Mutating a nanobody against a Flavobacterium DinB family protein

The target, a DinB family protein from Flavobacterium: MKEIDELINQLEANIEFENLTDLTISKVAVGWHIDHSLKVLNGVIAVLKNSNPEEYKKKFNLMKELIFLLGFIPRGKAKAPKAVRSFEIITKEDLLSQVATAKKSSTEIQNLNSKSFFKHPHFNDLNLKETLYFLKLHTKHHLKIIDDIKKGSK

The starting nanobody, numbered sequentially along its chain: QLQLVETGGGLVKPGGSLRLSCVVSGFLYFDFRLAWVRQAPGKELEWVSSISDFGFFIYYEDSVKGRFTISTDNAKNTLYLQMSSLKPEDTAVYYCARSYDGRTGYDYWGQGTQVTVSS

Modelled complex:
């Protein structure tokens, strides 16, 4: 939990760089990585809180085991995108609101059942401990991309 | 290698229904979003609906809200678009596509499936 709080603080500290880009590293700006990380944090914690622990199904998943052993999420490749109409702007106000929600959400996790779970699209059901480890890996992945964008801009 | 294959298009009368499917195969990245994008004859590509952030966020173009439903079945690696109350203006080629943010650009595309709404 303390580690998740530190990651949320790191996301918050990067809000001032939201418009910073480096297309050789990421097709989207720093602000997107912050928004996405916070949405996943808040969305996954909400799912944990609302899950029924009796419905948790432990199932072996090789991809999960390899990624959890590796200790970081590998970056993917992207082709040149075709433009399609855009309809959403990420603002500093929205990011700060999501940070406030994430800080509150992180304090609420301590009382959850160990079999509270998040149904991951590729890893199957993740129990409480596995979900917290996933959130750590996922948030660190985007923070590392943010750091690389910041370095490339210098 | 990521591949997207659409099925389920066809000819349907106004007010009818169709379900489009998109089978996703190949290597999948954690931080991508799936969408339905359509193109009517002689028109630009138009975003229809997307599902993102592990399914937490579902978005619809205003003209399809209440008529179309996007969903996934992760066990089958399949994205769906349930279309109901179809109108002639829904006539288009429908593509399944992947994007990082679901809004600004799509880097992987299926080959499309034709939907025709006509009397």
């Amino acid at each position: 939990m303390k580690e998740i709080d530190e990651l949320i603080n790191q996301l918050e500290a990067n809000i001032e760089f939201e418009n910073l880009t480096d297309l050789t590293i990421s097709k989207v700006a720093v602000g997107w990585h912050i928004d996405h990380s916070l949405k996943v944090l808040n969305g996954v914690i909400a799912v944990l809180k609302n899950s029924n622990p009796e419905e948790y199904k432990k199932k072996f998943n090789l991809m999960k085991e390899l990624i959890f052993l590796l200790g970081f999420i590998p970056r993917g490749k992207a082709k040149a995108p075709k433009a399609v109409r855009s309809f959403e702007i990420i603002t500093k106000e929205d990011l700060l609101s999501q940070v406030a929600t994430a800080k509150k959400s992180s304090t609420e996790i301590q009382n959850l059942n160990s079999k509270s779970f998040f149904k991951h699209p590729h890893f199957n059901d993740l129990n409480l401990k596995e979900t917290l480890y996933f959130l750590k890996l996922h948030t660190k992945h985007h923070l590392k991309i943010i750091d690389d964008i910041k370095k490339g801009s210098k | 290698q990521l591949q997207l294959v659409e099925t389920g298009g066809g000819l349907v009368k106004p007010g009818g229904s169709l379900r489009l499917s998109c089978v996703v195969s190949g290597f999948l990245y954690f931080d991508f979003r799936l969408a339905w994008v359509r193109q009517a004859p002689g028109k630009e590509l138009e975003w229809v609906s997307s599902i993102s952030d592990f399914g937490f966020f579902i978005y619809y173009e205003d003209s399809v809200k209440g008529r179309f439903t996007i969903s996934t079945d992760n066990a089958k690696n399949t994205l769906y678009l349930q279309m109901s109350s179809l109108k002639p203006e829904d006539t288009a080629v429908y593509y399944c596509a992947r994007s990082y943010d679901g809004r600004t650009g799509y880097d992987y595309w299926g080959q499309g499936t034709q939907v025709t709404v006509s009397s």

Every structure and binding effect described here was predicted by computation, not measured.

Trial 1. F54D replaced a CDR2 phenylalanine that rested against the target's Phe118, His120, Pro121 and Phe134. Computed binding went down, and the starting design was kept. The variant could not be placed reliably, but a carboxylate was probably a poor match for this largely nonpolar patch.

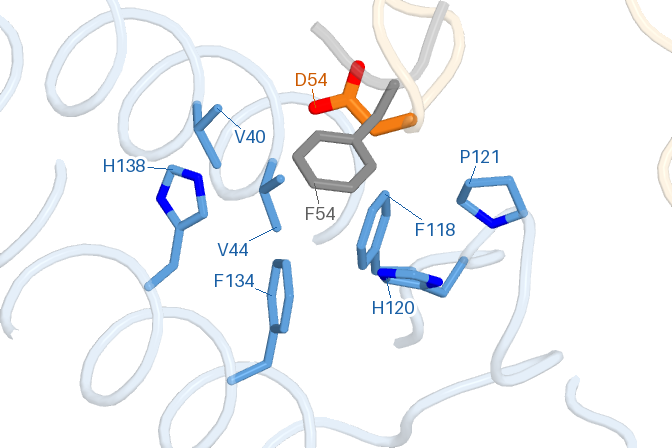
F54D near target Phe118, His120, Pro121 and Phe134, with the old side chain gray, the new one orange and target residues blue. Each close-up shows one of several predicted models, with close polar atoms joined by dashes; the description keeps to bonds found in a majority of the models.

Trial 2. F32I changed a CDR1 residue with no consistent target contact, and D107F changed a CDR3 aspartate lying against target Lys79. The pair was predicted to be deleterious and was dropped. No dependable model of the complex emerged, so contacts could not explain the loss.

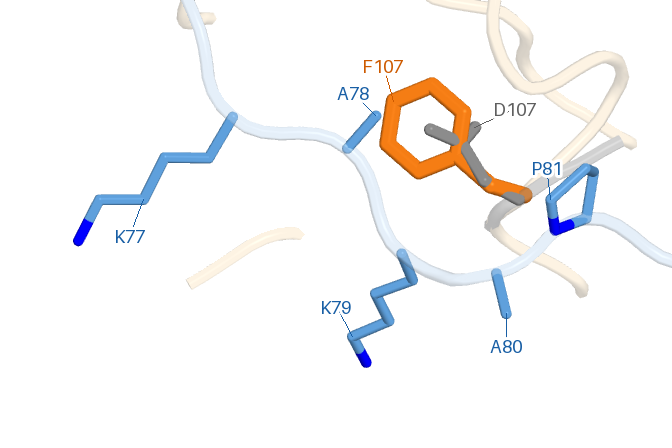
D107F overlaid on the earlier pose, beside target Ala78, Lys79 and Pro81.

Trial 3. F30I altered a CDR1 ring touching target Ile67, Ile73, His120 and Phe123, while T104G removed a CDR3 side chain that grazed target Lys82, Ala83, Val84 and Ser86. Computed binding went up, making this the best design so far. Ile30 still met target Ile73 and Phe123, and the nanobody shifted: its Arg33 formed a salt bridge and its Ser50 a hydrogen bond with target Glu88, and its Leu45 reached target Val84. Glycine may have let CDR3 settle differently, though neither mutation was tested alone.

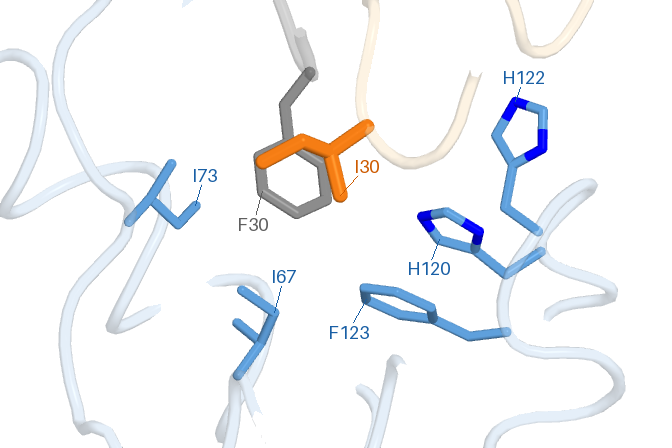
F30I among target Ile67, Ile73, His120 and Phe123.

Trial 4. Y59R exchanged a CDR2 tyrosine that leaned on target Lys39 and Glu88. The mutation was predicted to be neutral and was not kept. Arg59 made salt bridges with target Asp35 and Glu88 but also sat near the positive Lys39, where repulsion may have cancelled the gain.

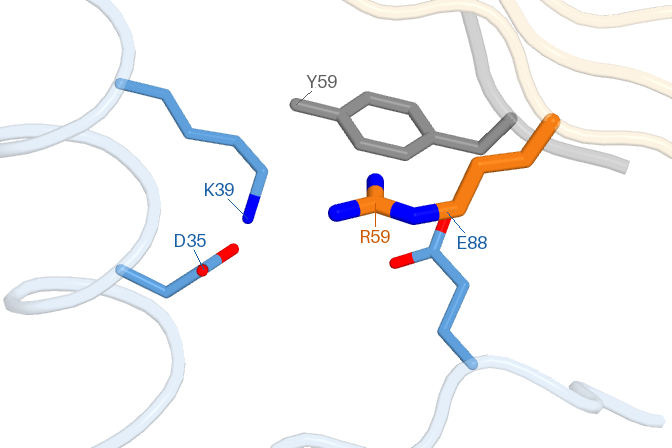
Y59R with target Asp35, Lys39 and Glu88.

Trial 5. D101N took the charge off a CDR3 aspartate that hydrogen-bonded to the target's His141 and Gly76 backbone. Computed binding fell sharply, and the mutation was discarded. The variant had no reliable placement. Since asparagine is almost the same size, the charge or the second acceptor oxygen probably mattered.

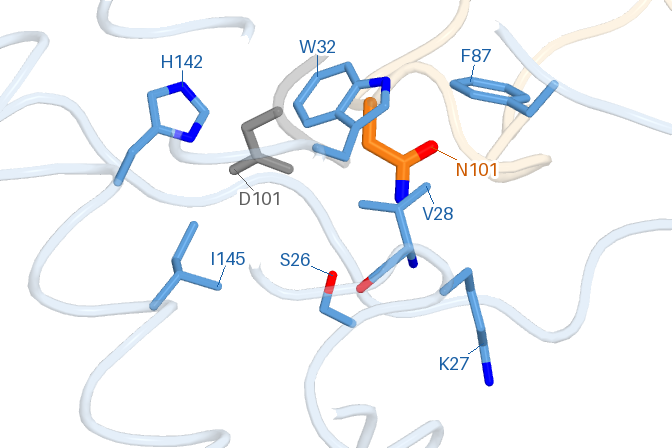
D101N overlaid on the earlier pose, with target Lys27, Trp32, His142 and Ile145.

Trial 6. F54Q and F57S removed two CDR2 rings, the first on the target patch around Phe118 and Phe134, the second on target Lys39 and Gly43. Together they were predicted to stabilize the complex, and both were carried forward. Gln54 made only glancing contact, Ser57 hydrogen-bonded to target His36, and the nanobody's Tyr29 gained a bond to the target's Pro74 backbone. These polar contacts may have outweighed the lost packing, and neutral glutamine may have been easier to accommodate than the earlier aspartate.

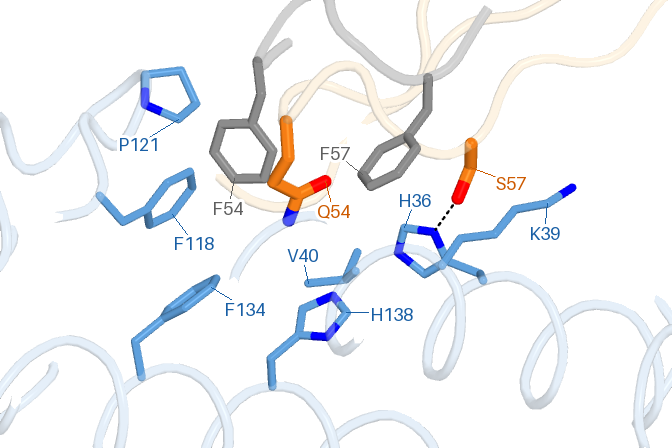
F54Q and F57S near target His36, Lys39, Phe118 and Phe134.

Trial 7. D107S shortened a CDR3 residue that by now touched target Ala78, Lys79 and Pro81 and hydrogen-bonded to the Lys79 backbone. It was predicted to be beneficial and joined the best design so far. Ser107 only brushed Lys79, but the nanobody's Asp101 and Arg103 gained bonds to the target backbone at Gly76 and Ile25, respectively. The smaller residue may have let the loop seat better, although other contacts were lost, including the Arg33 salt bridge to target Glu88.

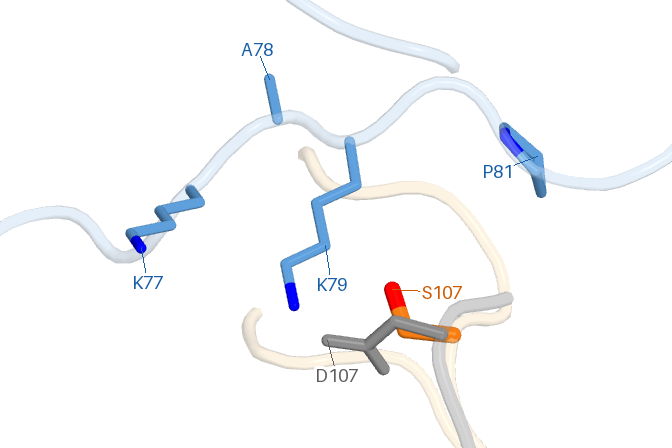
D107S beside target Ala78, Lys79 and Pro81.

Trial 8. In CDR1, D31H replaced an aspartate hydrogen-bonded to target His36, His138 and His142, and R33F replaced an arginine lying on target Trp32. The pair was predicted to be strongly deleterious and was set aside. Phe33 touched both Trp32 and His36, but His31 retained only the bond to His138. Losing a carboxylate suited to the histidine cluster was a plausible cause.

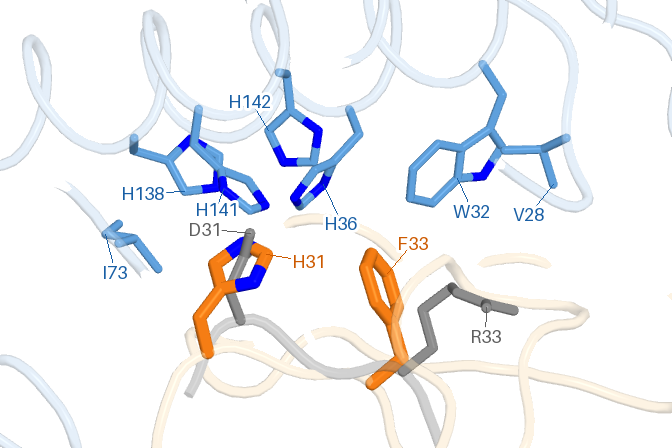
D31H and R33F with target Trp32, His36, His138 and His142.

Trial 9. D101H changed the CDR3 aspartate bonded to the target's Gly76 backbone, and G104Y enlarged a glycine that skimmed target Lys27 and Ala78. A large drop in computed binding ruled the pair out. His101 lay against target Lys27 and Val28 instead, while Tyr104 hardly reached Ala83 and Val84 on the target. The result fitted a need for Asp101, though the added bulk may also have hurt.

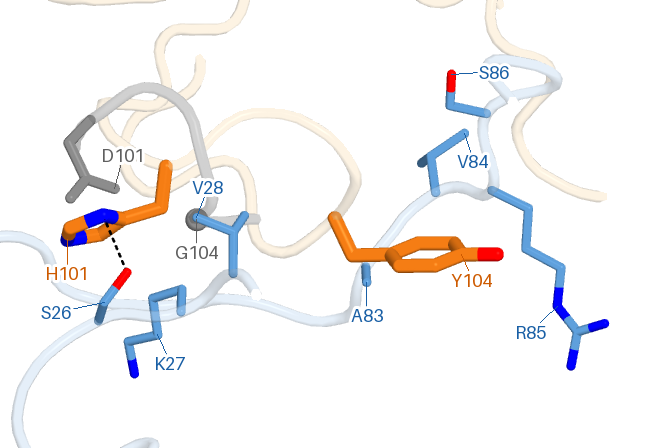
D101H and G104Y near target Lys27, Val28, Ala83 and Val84, with the old binder overlaid on the new pose.

Trial 10. Y29S removed a CDR1 tyrosine that touched target Pro74 and bonded to its backbone, and D31M replaced the aspartate at the target's histidine cluster. This was predicted to destabilize the complex severely, so neither was kept. Ser29 just grazed target His122, and Met31 rested on target His138 without hydrogen bonding. Either set of lost polar contacts could have been responsible.

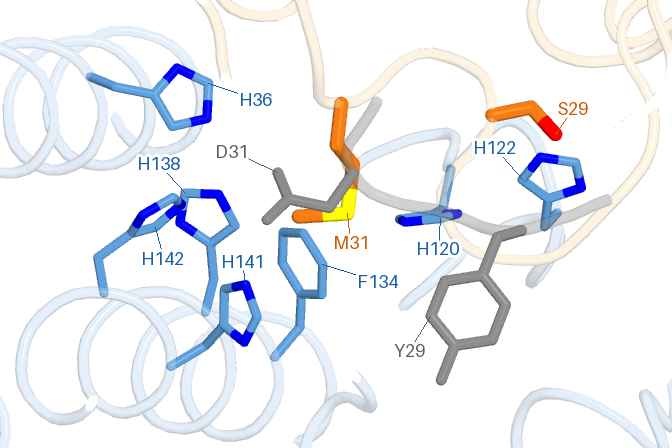
Y29S and D31M with target His36, His122, His138 and His142.

Trial 11. R33G stripped away the side chain on target Trp32, and G104A added a methyl group near target Lys27 and Ala78. Computed binding went far down, leaving the best design so far unchanged. Gly33 had no lasting contact, Ala104 made little, and the nanobody's Asp101 lost its hold on target Gly76. Lost packing or a disturbed CDR3 could explain this.

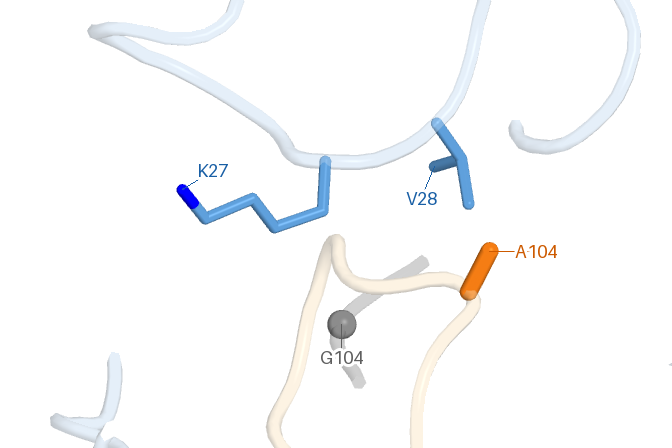
G104A beside target Lys27 and Val28, with the old binder overlaid on the new pose.

Trial 12. R33Y again changed the arginine on target Trp32, now with G105A at a CDR3 glycine lightly touching target Lys27, Lys79 and Pro81. The prediction was strongly deleterious, and the pair was dropped. Tyr33 kept the Trp32 contact and hydrogen-bonded to target His36, and Ala105 met Lys27. However, the nanobody's Asp101 lost its bond to target Gly76 and its Trp47 left target Phe87, so local gains may have come at the expense of the wider fit.

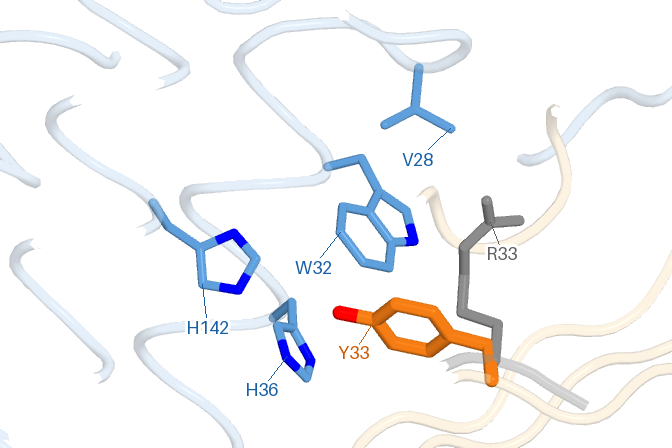
R33Y near target Val28, Trp32, His36 and His142.

Trial 13. In CDR2, S57R replaced the serine bonded to target His36, and Y59L replaced a tyrosine that bonded to target Asp35 and touched Trp32, Glu88 and Ile90. Computed binding dropped steeply, and neither was retained. With no trustworthy model of the complex, crowding by arginine and loss of the hydrogen bonds remained only possible explanations.

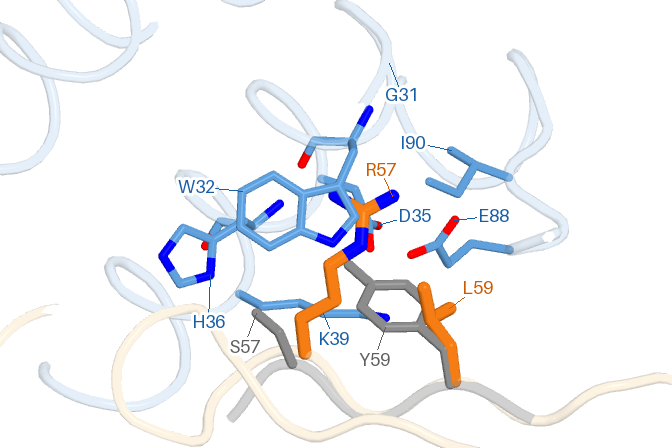
S57R and Y59L overlaid on the earlier pose, with target Trp32, Asp35, His36 and Glu88.

Trial 14. F56V shrank a CDR2 ring nestled among target Lys39, Val40, Gly43, Val44, Val47 and Phe118. This alone was predicted to destabilize the complex greatly and was rejected. Val56 reached only Gly43, Val44 and Phe118. Glycine leaves a hollow on a helix surface, and valine was probably too small to fill it and cover the surrounding side chains.

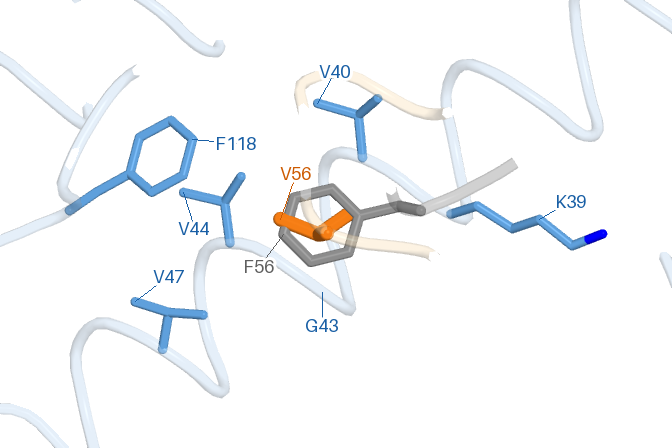
F56V against target Val40, Gly43, Val44, Val47 and Phe118.

Trial 15. Y100D and R103D put two acids into CDR3. Tyr100 had rested on target Gly76, while Arg103 had bonded to the target backbone at Ile25, Lys27 and Gly76 and touched Ser26, Arg75 and Ile145. Computed binding went down, and the pair was not adopted. Both aspartates made only faint contact, suggesting that nearby target lysines could not compensate for the loss of reach.

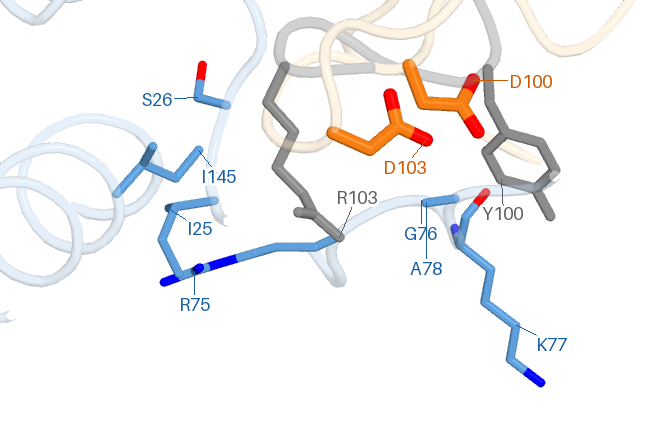
Y100D and R103D near target Ile25, Ser26, Arg75 and Gly76.

Trial 16. F56L changed the ring seated over target Gly43 and the neighboring valines, and G104H changed the glycine near target Lys27 and Ala78. Predicted to be highly deleterious, the combination was discarded. It gave no reliable structure to interpret, but the loss agreed with earlier trials that shrank nanobody residue 56 or enlarged residue 104.

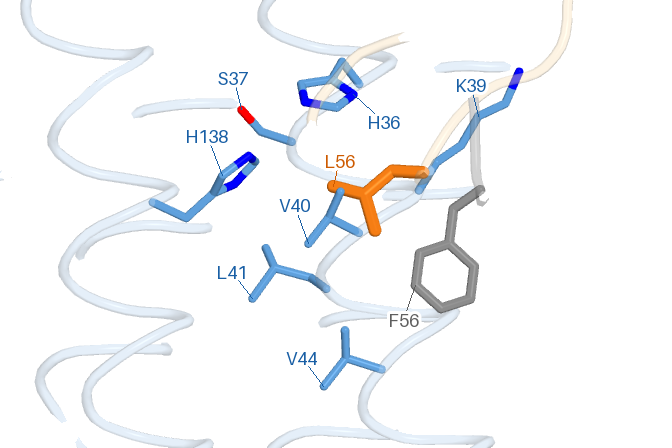
F56L overlaid on the earlier pose, with target His36, Lys39, Val40 and Val44.

Trial 17. Y100R replaced the CDR3 tyrosine resting on target Gly76. Computed binding fell by a large margin, and the tyrosine stayed. Arg100 still touched Gly76 and added a bond to the target's Lys77 backbone, while the nanobody's Asp101 lost its packing against Gly76. The contacts did not fully explain so large a loss, though a positive charge may have been unwelcome beside this lysine-rich loop.

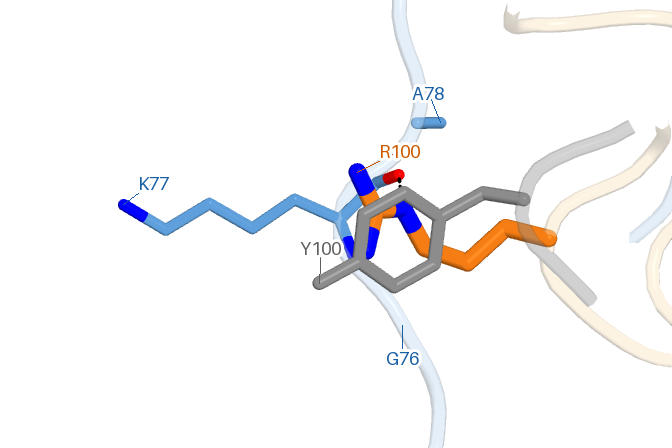
Y100R beside target Gly76, Lys77 and Ala78.

The best design overall came from trial 7, carried F30I, F54Q, F57S, T104G and D107S, and was predicted to bind far better than the start.

Its sequence: QLQLVETGGGLVKPGGSLRLSCVVSGFLYIDFRLAWVRQAPGKELEWVSSISDQGFSIYYEDSVKGRFTISTDNAKNTLYLQMSSLKPEDTAVYYCARSYDGRGGYSYWGQGTQVTVSS

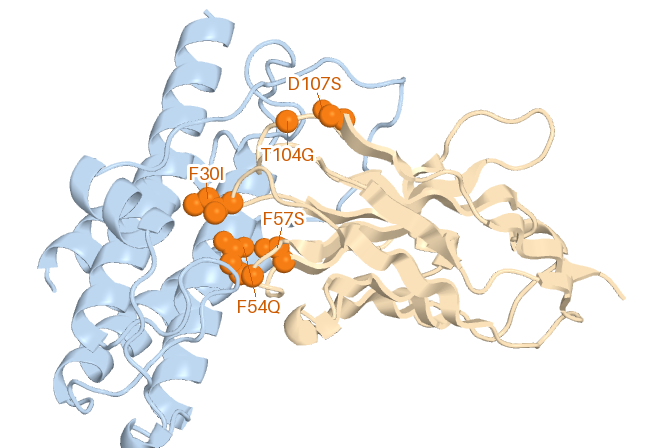
The whole final complex, with the target pale blue, the binder pale orange and side chains that differ from the start as orange spheres.

For this target, the predictions most clearly favored three nanobody residues, each tested by a single mutation: Phe56 as a large ring on the target helix around Gly43, Asp101 as a carboxylate bonding to the target's Gly76 backbone, and Tyr100 lying against that same glycine. Paired mutations gave less direct support to Asp31 at the target's histidine cluster, Arg33 on target Trp32, and the hydrogen bonds made by the nanobody's Tyr29, Ser57, Tyr59 and Arg103. In the final model, the nanobody's Ile30 covered a nonpolar patch around target Ile73, and its untested framework residues Val37, Leu45, Trp47 and Trp109 lay along the target loop from Lys82 to Glu88.

Elsewhere the predictions favored small or neutral polar residues: serine at 107 and, with the credit shared between paired mutations, glycine at 104, glutamine at 54 and serine at 57. They argued against an acid at 54, a smaller side chain at 56, a charge at 100 and even a conservative change at 101, and more tentatively against enlarging Gly104 or Gly105. An extra salt bridge or hydrogen bond did not by itself raise computed binding, particularly when it came with a nearby like charge or the loss of established contacts.